# Side-chain replacements in a minibinder against a Crp/Fnr regulator

The binder covered a largely helical surface of a Crp/Fnr family transcriptional regulator from Bacteroidota, together with nearby loops. All structures and effects on binding described here were computed, not measured.

Target sequence: MEFPYFEELFKCLTSSLSMSHKEEDIQLLKDKLIALLHPKEREFMTNVNMDPYLKEFTFPSGIFTGEYIDITGCIGIVVSGIIGVKHDFNGLDSITHFYQKGDLLLSIEIEEAFNKQGSFWQFYDNTRILLLPLKDDKWQQSHPHLSSVLLVQASLMATYMYQEHINNLGLDCKYFSVNWLKENYGLLQKVPRMDIANYLDISKSSLKSFMKIALTHG

Starting 65-residue binder: DKEKKFLVKVVVKNIKILMNQGFSDEEIVEIVKQQPLFSEDELKKMVKLVKEGKSSEEIYEALKQ

Predicted structure:
């Protein structure tokens, strides 16, 4: 064990493996999964009992490496809290996404193509997540077609979100940043402005200017 | 470029997953196009070339034309 927080993180993860989940949290995940499906599969998802397969995790505010949260082959949701996804690019951290309540947590399978170390998460608040392990043997045996469609959609959606973020940063940072700030106003109270500026790939002074525009014109 | 090659590799991998589950060519195109990484015409070509046994690199080169 090479990390100083392993025992504390392990206790946190093991205490979160309760088999009893809130109905509203399950329904939040189910609704978001239904939106990912081809119309032919949506009725099946409505009737699927996910509860026996779900894993719930609770994290305090802080930084954890991806080694402690295995979301490979998982799809999930933030039921409360805020997560920033960070990547190490040659010793420089870059924030590629924020997740908040109602956002899908997607497996990221693009590490090889970008020649990067694994992602790691920063929690900007106490955070609860709910995961469906799509590669679990029991789940796949019960729902092989649904499992395959969800896995594909999670992979493609994660890839598209990465591509869209990179493309938007390269084209017109002012309009993208102002619109993002209008849509993500709630993050401004919990996420440091340095991290928001990092995500938007702008200076702190540009962020201050764009926030003024977003809040006064919105 | 490197980014387009990567996108082709990801999409081909996912097309193969759906083929192994017995989805038809039309179903695969409909599922994959929900994320707008490639056009429908590009996806139809990619599905065809995967069925022909082409590699991701060969498919990338075919899409450049």
């Amino acid at each position: 064990m090479e990390f100083p927080y392993f025992e504390e993180l392990f206790k946190c993860l093991t205490s979160s493996l309760s088999m009893s989940h809130k109905e509203e949290d399950i329904q939040l995940l189910k609704d978001k999964l239904i939106a990912l499906l081809h119309p032919k599969e949506r009725e099946f998802m409505t009737n699927v009992n996910m509860d026996p397969y779900l894993k719930e995790f609770t994290f305090p505010s802080g930084i954890f490496t991806g080694e402690y949260i295995d979301i490979t082959g998982c799809i999930g949701i933030v039921v409360s809290g805020i997560i920033g996804v960070k990547h190490d690019f040659n010793g420089l951290d870059s924030i590629t996404h924020f997740y908040q309540k109602g956002d899908l947590l997607l497996s990221i399978e693009i590490e090889e193509a970008f020649n990067k170390q694994g992602s790691f998460w920063q929690f900007y608040d106490n955070t609860r997540i709910l995961l469906l392990p799509l590669k679990d043997d029991k789940w796949q045996q019960s729902h092989p077609h649904l499992s395959s469609v969800l896995l594909v959609q999670a992979s493609l959606m994660a890839t598209y979100m990465y591509q869209e973020h990179i493309n938007n940063l390269g084209l017109d940072c002012k309009y993208f940043s102002v619109n993002w700030l209008k849509e993500n106003y709630g993050l401004l109270q919990k996420v440091p402005r340095m991290d928001i500026a990092n995500y938007l790939d702008i200076s702190k002074s540009s962020l201050k200017s764009f926030m003024k525009i977003a809040l006064t014109h919105g | 470029d490197k980014e387009k090659k990567f996108l082709v590799k990801v999409v081909v991998k996912n097309i193969k997953i759906l083929m192994n589950q017995g989805f038809s060519d039309e179903e695969i195109v409909e599922i994959v196009k929900q994320q707008p990484l490639f056009s429908e015409d590009e996806l139809k070509k990619m599905v065809k070339l995967v069925k022909e046994g082409k590699s991701s690199e060969e498919i990338y080169e075919a899409l450049k034309q």

At the center of this surface, target Val149, Val152, Leu156, Met157 and Tyr160 formed a hydrophobic strip, interspersed with polar Gln153, Ser155 and Gln163. An acidic loop carrying Glu109, Glu111 and Glu112 lay alongside. Each mutant was compared with the parent sequence, the best binder up to that point.

## 1. Leu18→Ala and Glu27→Asp

Leu18, in the binder's first helix, rested against target Val149 and Val152, while Glu27, in the second, grazed target Lys40. The mutant scored far below the parent sequence and had no reliable docking arrangement. Alanine may have left a gap over the valines, although the two replacements could not be separated.

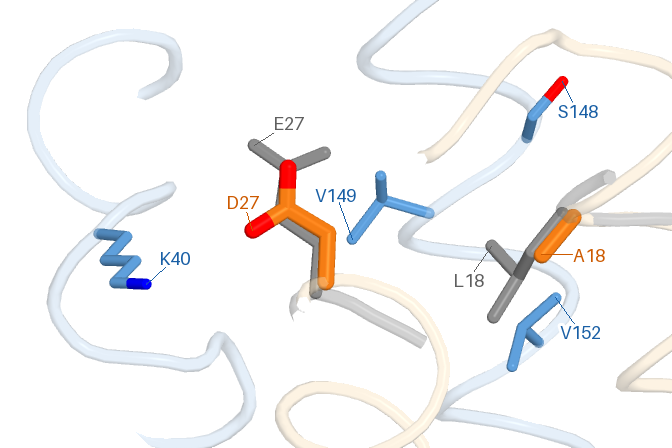
Leu18→Ala and Glu27→Asp with target Lys40, Val149 and Val152, showing old side chains in gray, new ones in orange and target residues in blue. Here and below, any dashes link polar atoms that lie close in one sampled model; the text goes by what most predictions agree on, which may be fewer bonds.

## 2. Ile31→Val and Val32→Tyr

In the second helix, Ile31 touched target His38 and Val149 and made a backbone hydrogen bond with Gln153. Val32 lay on target Leu156. This pair was predicted to impair binding severely, and the binder could not be placed with confidence. A bulky tyrosine beside a shortened side chain plausibly spoiled the hydrophobic fit.

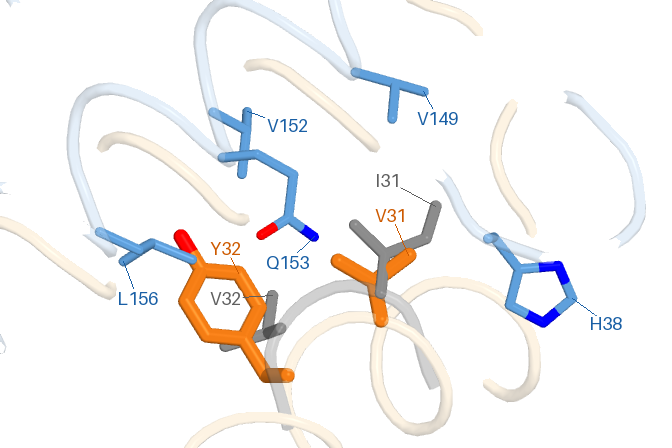
Ile31→Val and Val32→Tyr, overlaid on the parent's pose, with target His38, Val149, Gln153 and Leu156.

## 3. Leu7→Tyr and Ile17→Asn

These first-helix positions contacted target Gln163 and Val152, respectively. The mutant underperformed in silico. Tyr7 reached target Thr159 as well as Gln163, but Asn17 held no lasting contact, and binder Glu3 and Phe6 lost packing. Removing a nonpolar partner from Val152 may have contributed.

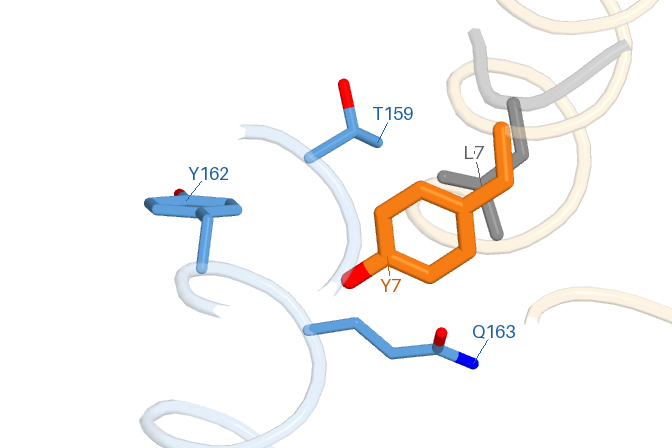
Leu7→Tyr with target Thr159, Tyr162 and Gln163.

## 4. Gln21→Ser and Gln34→Arg

Gln21, in the first helix, leaned on target Ser148, and Gln34, in the second, hydrogen-bonded to target Gln153. The mutant ranked far better and became the parent sequence.

Ser21 formed a hydrogen bond with Ser148. Arg34 bonded to the backbone of target Leu36 and Leu37 and lay against Leu37 and His38, despite the like charge of nearby target Arg42. Arginine's reach and hydrogen-bond donors probably suited this edge of the site, though serine may have shared the credit.

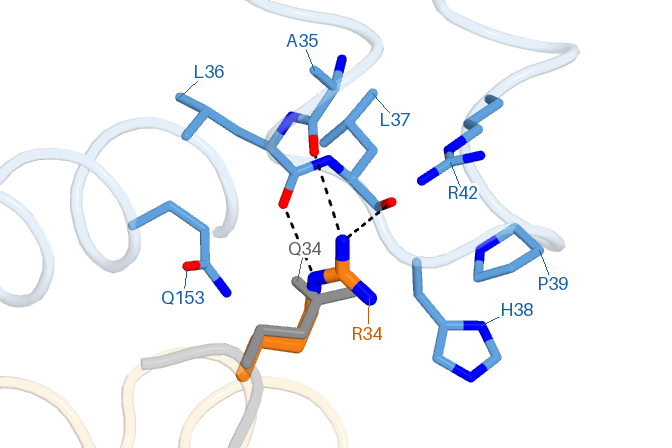
Gln34→Arg with target Leu36, Leu37, His38, Arg42 and Gln153.

## 5. Phe6→Met and Phe23→Tyr

Phe6, in the first helix, sat on target Ile110 and Glu111, and loop residue Phe23 covered target His145 and Val149. The replacements were expected to reduce affinity sharply. Met6 kept only Ile110, Tyr23 kept only Val149, and the salt bridge from binder Lys9 to target Glu112 disappeared. Thinner packing at both positions was a possible cause.

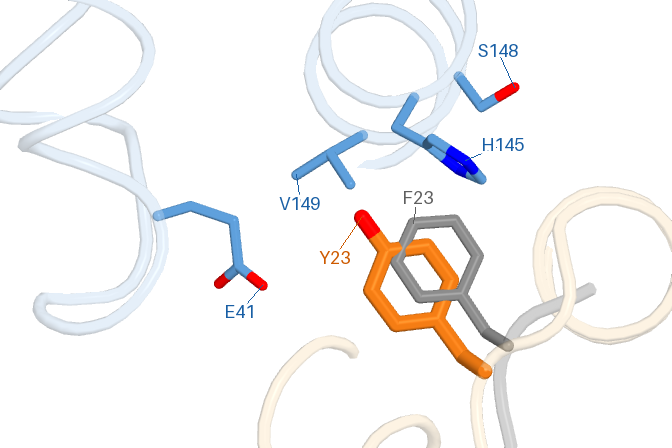
Phe23→Tyr with target Glu41, His145, Ser148 and Val149.

## 6. Gln35→Tyr and Leu37→Val

In the loop after the second helix, Gln35 hydrogen-bonded to target Gln153 and touched Leu156 and Met157. Binder Leu37 lay against target Leu156 and Tyr160. The mutant ranked far worse, with no dependable model of the complex. Tyrosine may have been too bulky to mimic the amide, or valine too short to reach the strip.

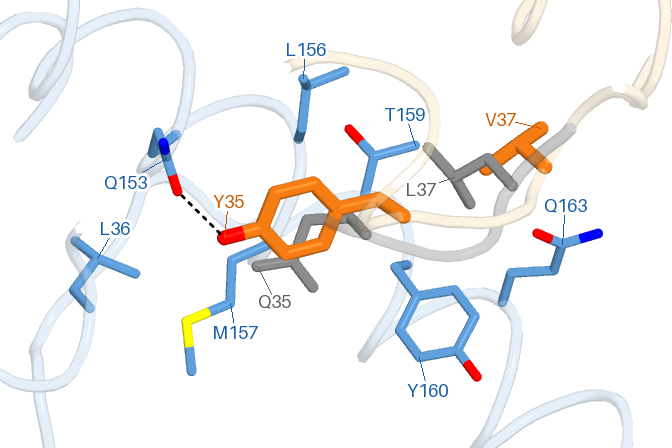
Gln35→Tyr and Leu37→Val with target Gln153, Leu156, Met157 and Tyr160.

## 7. Lys2→Glu and Phe23→Tyr

Lys2, at the start of the first helix, had no stable target partner, while Phe23 covered target His145 and Val149. The mutant scored well below the parent sequence.

Tyr23 kept both contacts and added a hydrogen bond to His145, and Glu2 remained free. However, binder Lys9, Gln35 and Leu37 lost interactions with target Glu112, Gln153 and Leu156, respectively. Two poor results with Tyr23 suggested that its hydroxyl disturbed the fit, though it was never tested alone.

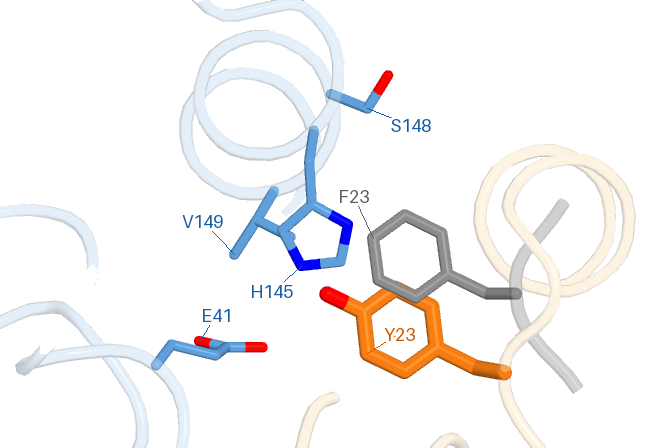
Phe23→Tyr with target His145, Ser148 and Val149.

## 8. Lys9→Leu and Ile31→Leu

Lys9, in the first helix, paired with target Glu112. Ile31 touched target Val149 and made its backbone bond with Gln153. Together the replacements were predicted to impair binding. Leu31 preserved both interactions, whereas Leu9 found no partner. Losing a positive charge beside the acidic loop seemed the likelier cause.

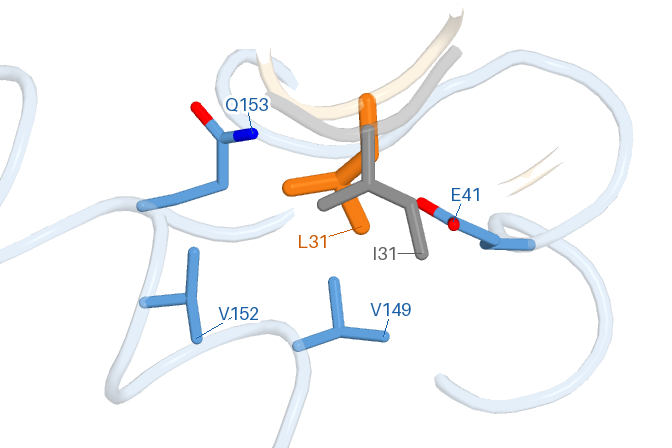
Ile31→Leu with target Val149, Val152 and Gln153.

## 9. Lys2→Leu and Leu7→Tyr

Lys2 made no lasting contact, and Leu7 rested on target Gln163. This mutant ranked worse. Leu2 stayed off the target, while Tyr7 again spanned Thr159 and Gln163. The contacts did not explain the decline, but neither mutant carrying tyrosine here had improved on its parent.

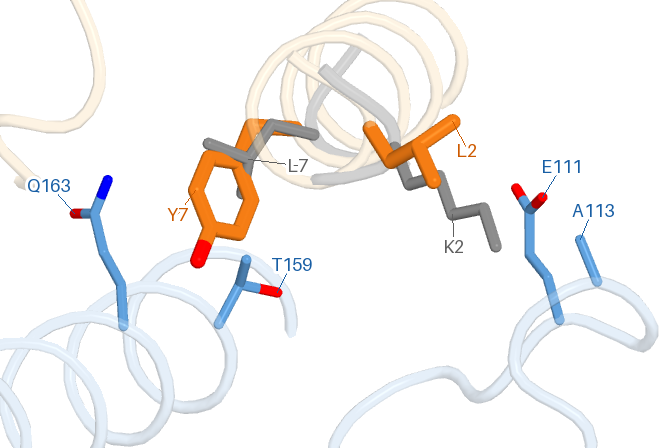
Leu7→Tyr and Lys2→Leu with target Glu111, Ala113, Thr159 and Gln163.

## 10. Lys2→Glu and Arg34→His

Lys2 was free of the target, whereas Arg34 held the backbone of target Leu36 and Leu37 and touched His38. The mutant underperformed in silico. His34 retained those interactions and added packing on target Gln153. Glu2 found no partner, and binder Lys9 lost its salt bridge. Both replacements made the binder less positive, which may have mattered near the target's glutamates.

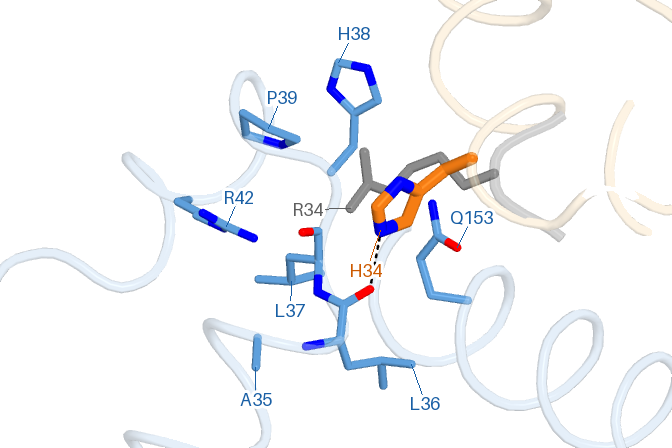
Arg34→His with target Leu36, Leu37, His38 and Gln153.

## 11. Asn14→Gly and Gln35→Val

Asn14, midway along the first helix, hydrogen-bonded to target Ser155 and touched Val152 and Leu156. Gln35 bonded to target Gln153 beside Leu156 and Met157. A large drop in affinity was predicted.

Gly14 only brushed Val152. Val35 lay on target Leu156, Met157 and Tyr160 but could not hydrogen-bond through its side chain. Binder Lys9 and Lys13 also lost their salt bridges. Removing both amides probably cost more than new packing returned, and glycine may have loosened the helix.

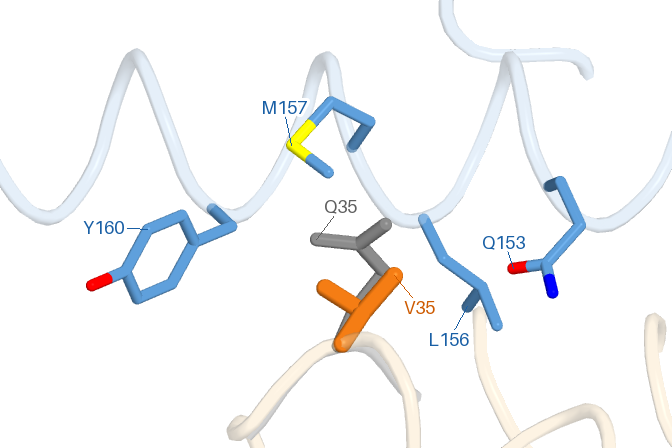
Gln35→Val with target Gln153, Leu156, Met157 and Tyr160.

## 12. Glu3→Arg and Phe23→Asn

Glu3, early in the first helix, only skimmed target Gln163 and Ile166, while Phe23 covered target His145 and Val149. The mutant outperformed the parent sequence in silico and took its place.

Arg3 formed a salt bridge with target Glu111 and both touched and hydrogen-bonded to Gln163. Asn23 made only marginal contact, and binder Ser21 lost its hydrogen bond. Reversing the charge beside the acidic loop was the likely benefit, though it was not isolated. An aromatic ring at position 23 appeared dispensable.

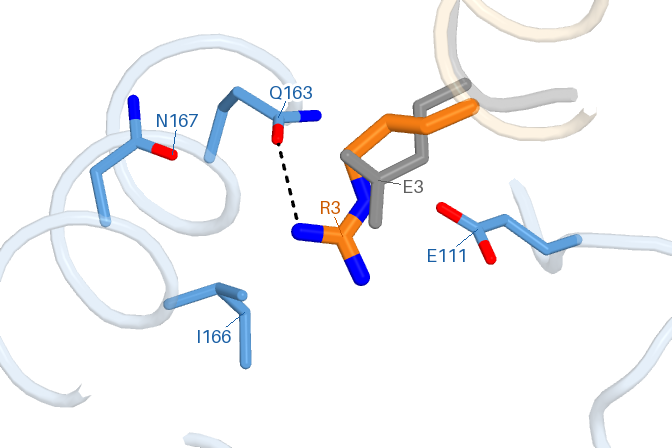
Glu3→Arg with target Glu111, Gln163, Ile166 and Asn167.

## 13. Phe6→Pro and Arg34→Tyr

In the new parent, Phe6 lay across target Glu109, Ile110 and Glu111, and Arg34 paired with target Glu41 while touching Gln153. The mutant scored far below it.

Pro6 touched only target Glu112. Tyr34 bonded to target Arg42 and the Ala35 backbone but had no charge to offer Glu41. Binder Arg3 also lost its hold on target Gln163, perhaps because proline distorted the first helix.

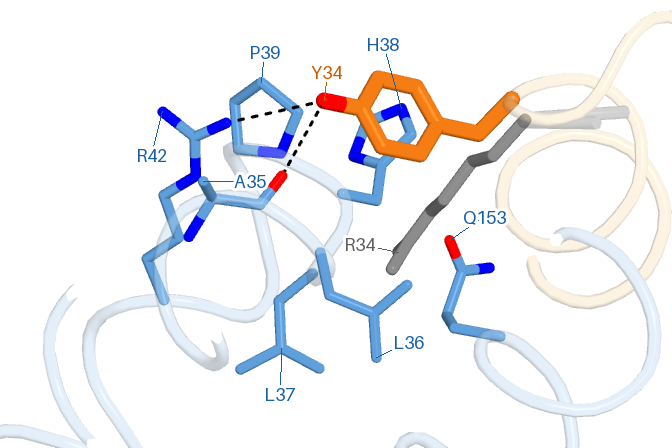
Arg34→Tyr with target Ala35, Leu37, His38, Pro39 and Arg42.

## 14. Val11→Ile and Asn14→Gln

Val11, in the first helix, grazed target Leu156, and Asn14 bonded to target Ser155 between Val152 and Leu156. Although each replacement added just one carbon, the pair was expected to reduce affinity greatly.

Ile11 still only grazed Leu156. Gln14 kept the packing but lost the hydrogen bond, while binder Gln35 and Leu37 lost interactions with target Gln153 and Leu156. Together with the glycine result, this suggested that asparagine had the length needed to meet Ser155.

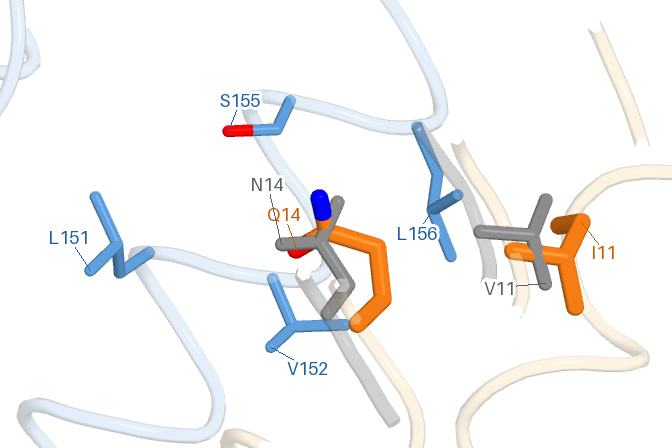
Asn14→Gln and Val11→Ile with target Val152, Ser155 and Leu156.

## 15. Ser21→Pro and Arg34→His

Ser21 lightly touched target Ser148, and Arg34 formed its salt bridge with target Glu41. The mutant ranked much worse. Pro21 had no stable contact, and His34 bonded to the backbone of target Leu36 and Leu37 instead of pairing with Glu41. Binder Arg3 and Gln35 both lost hydrogen bonds. Helix strain from proline and the missing charge could each have contributed.

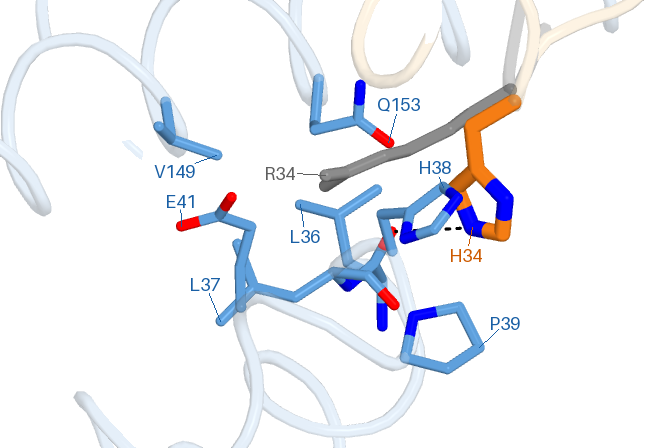
Arg34→His with target Leu36, Leu37, His38, Glu41 and Gln153.

## What the predictions favored

The best design was mutant 12, which carried Glu3→Arg, Gln21→Ser, Phe23→Asn and Gln34→Arg. It ranked far better than the starting binder, and its interface was predicted with confidence.

Final binder: DKRKKFLVKVVVKNIKILMNSGNSDEEIVEIVKRQPLFSEDELKKMVKLVKEGKSSEEIYEALKQ

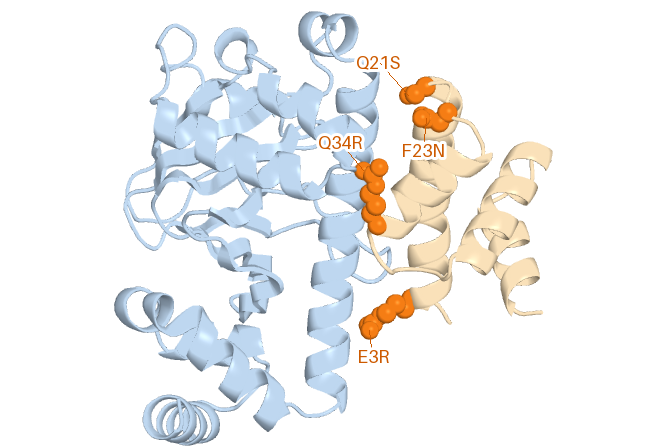
The final complex, with the target in pale blue, the binder in pale orange and side chains that differ from the start as orange spheres.

Because replacements came in pairs, preferences at single positions remained inferences. The predictions favored aliphatic binder residues at 17, 18, 31, 32 and 37 over target Val149, Val152, Leu156 and Tyr160, with Phe6 against the loop around target Ile110. Within that packing, they favored two amides: Asn14 for target Ser155 and Gln35 for target Gln153. At the edges they favored positive charge, with binder Arg3, Lys13 and Arg34 meeting target Glu111, Glu109 and Glu41, respectively. Small polar residues were tolerated at 21 and 23.

The predictions argued against shrinking the hydrophobic side chains over the strip, replacing either amide, putting proline in the first helix or giving up Arg34. Tyrosine at 7, 23, 32, 34 or 35 appeared only in lower-ranked mutants, even where it added contacts.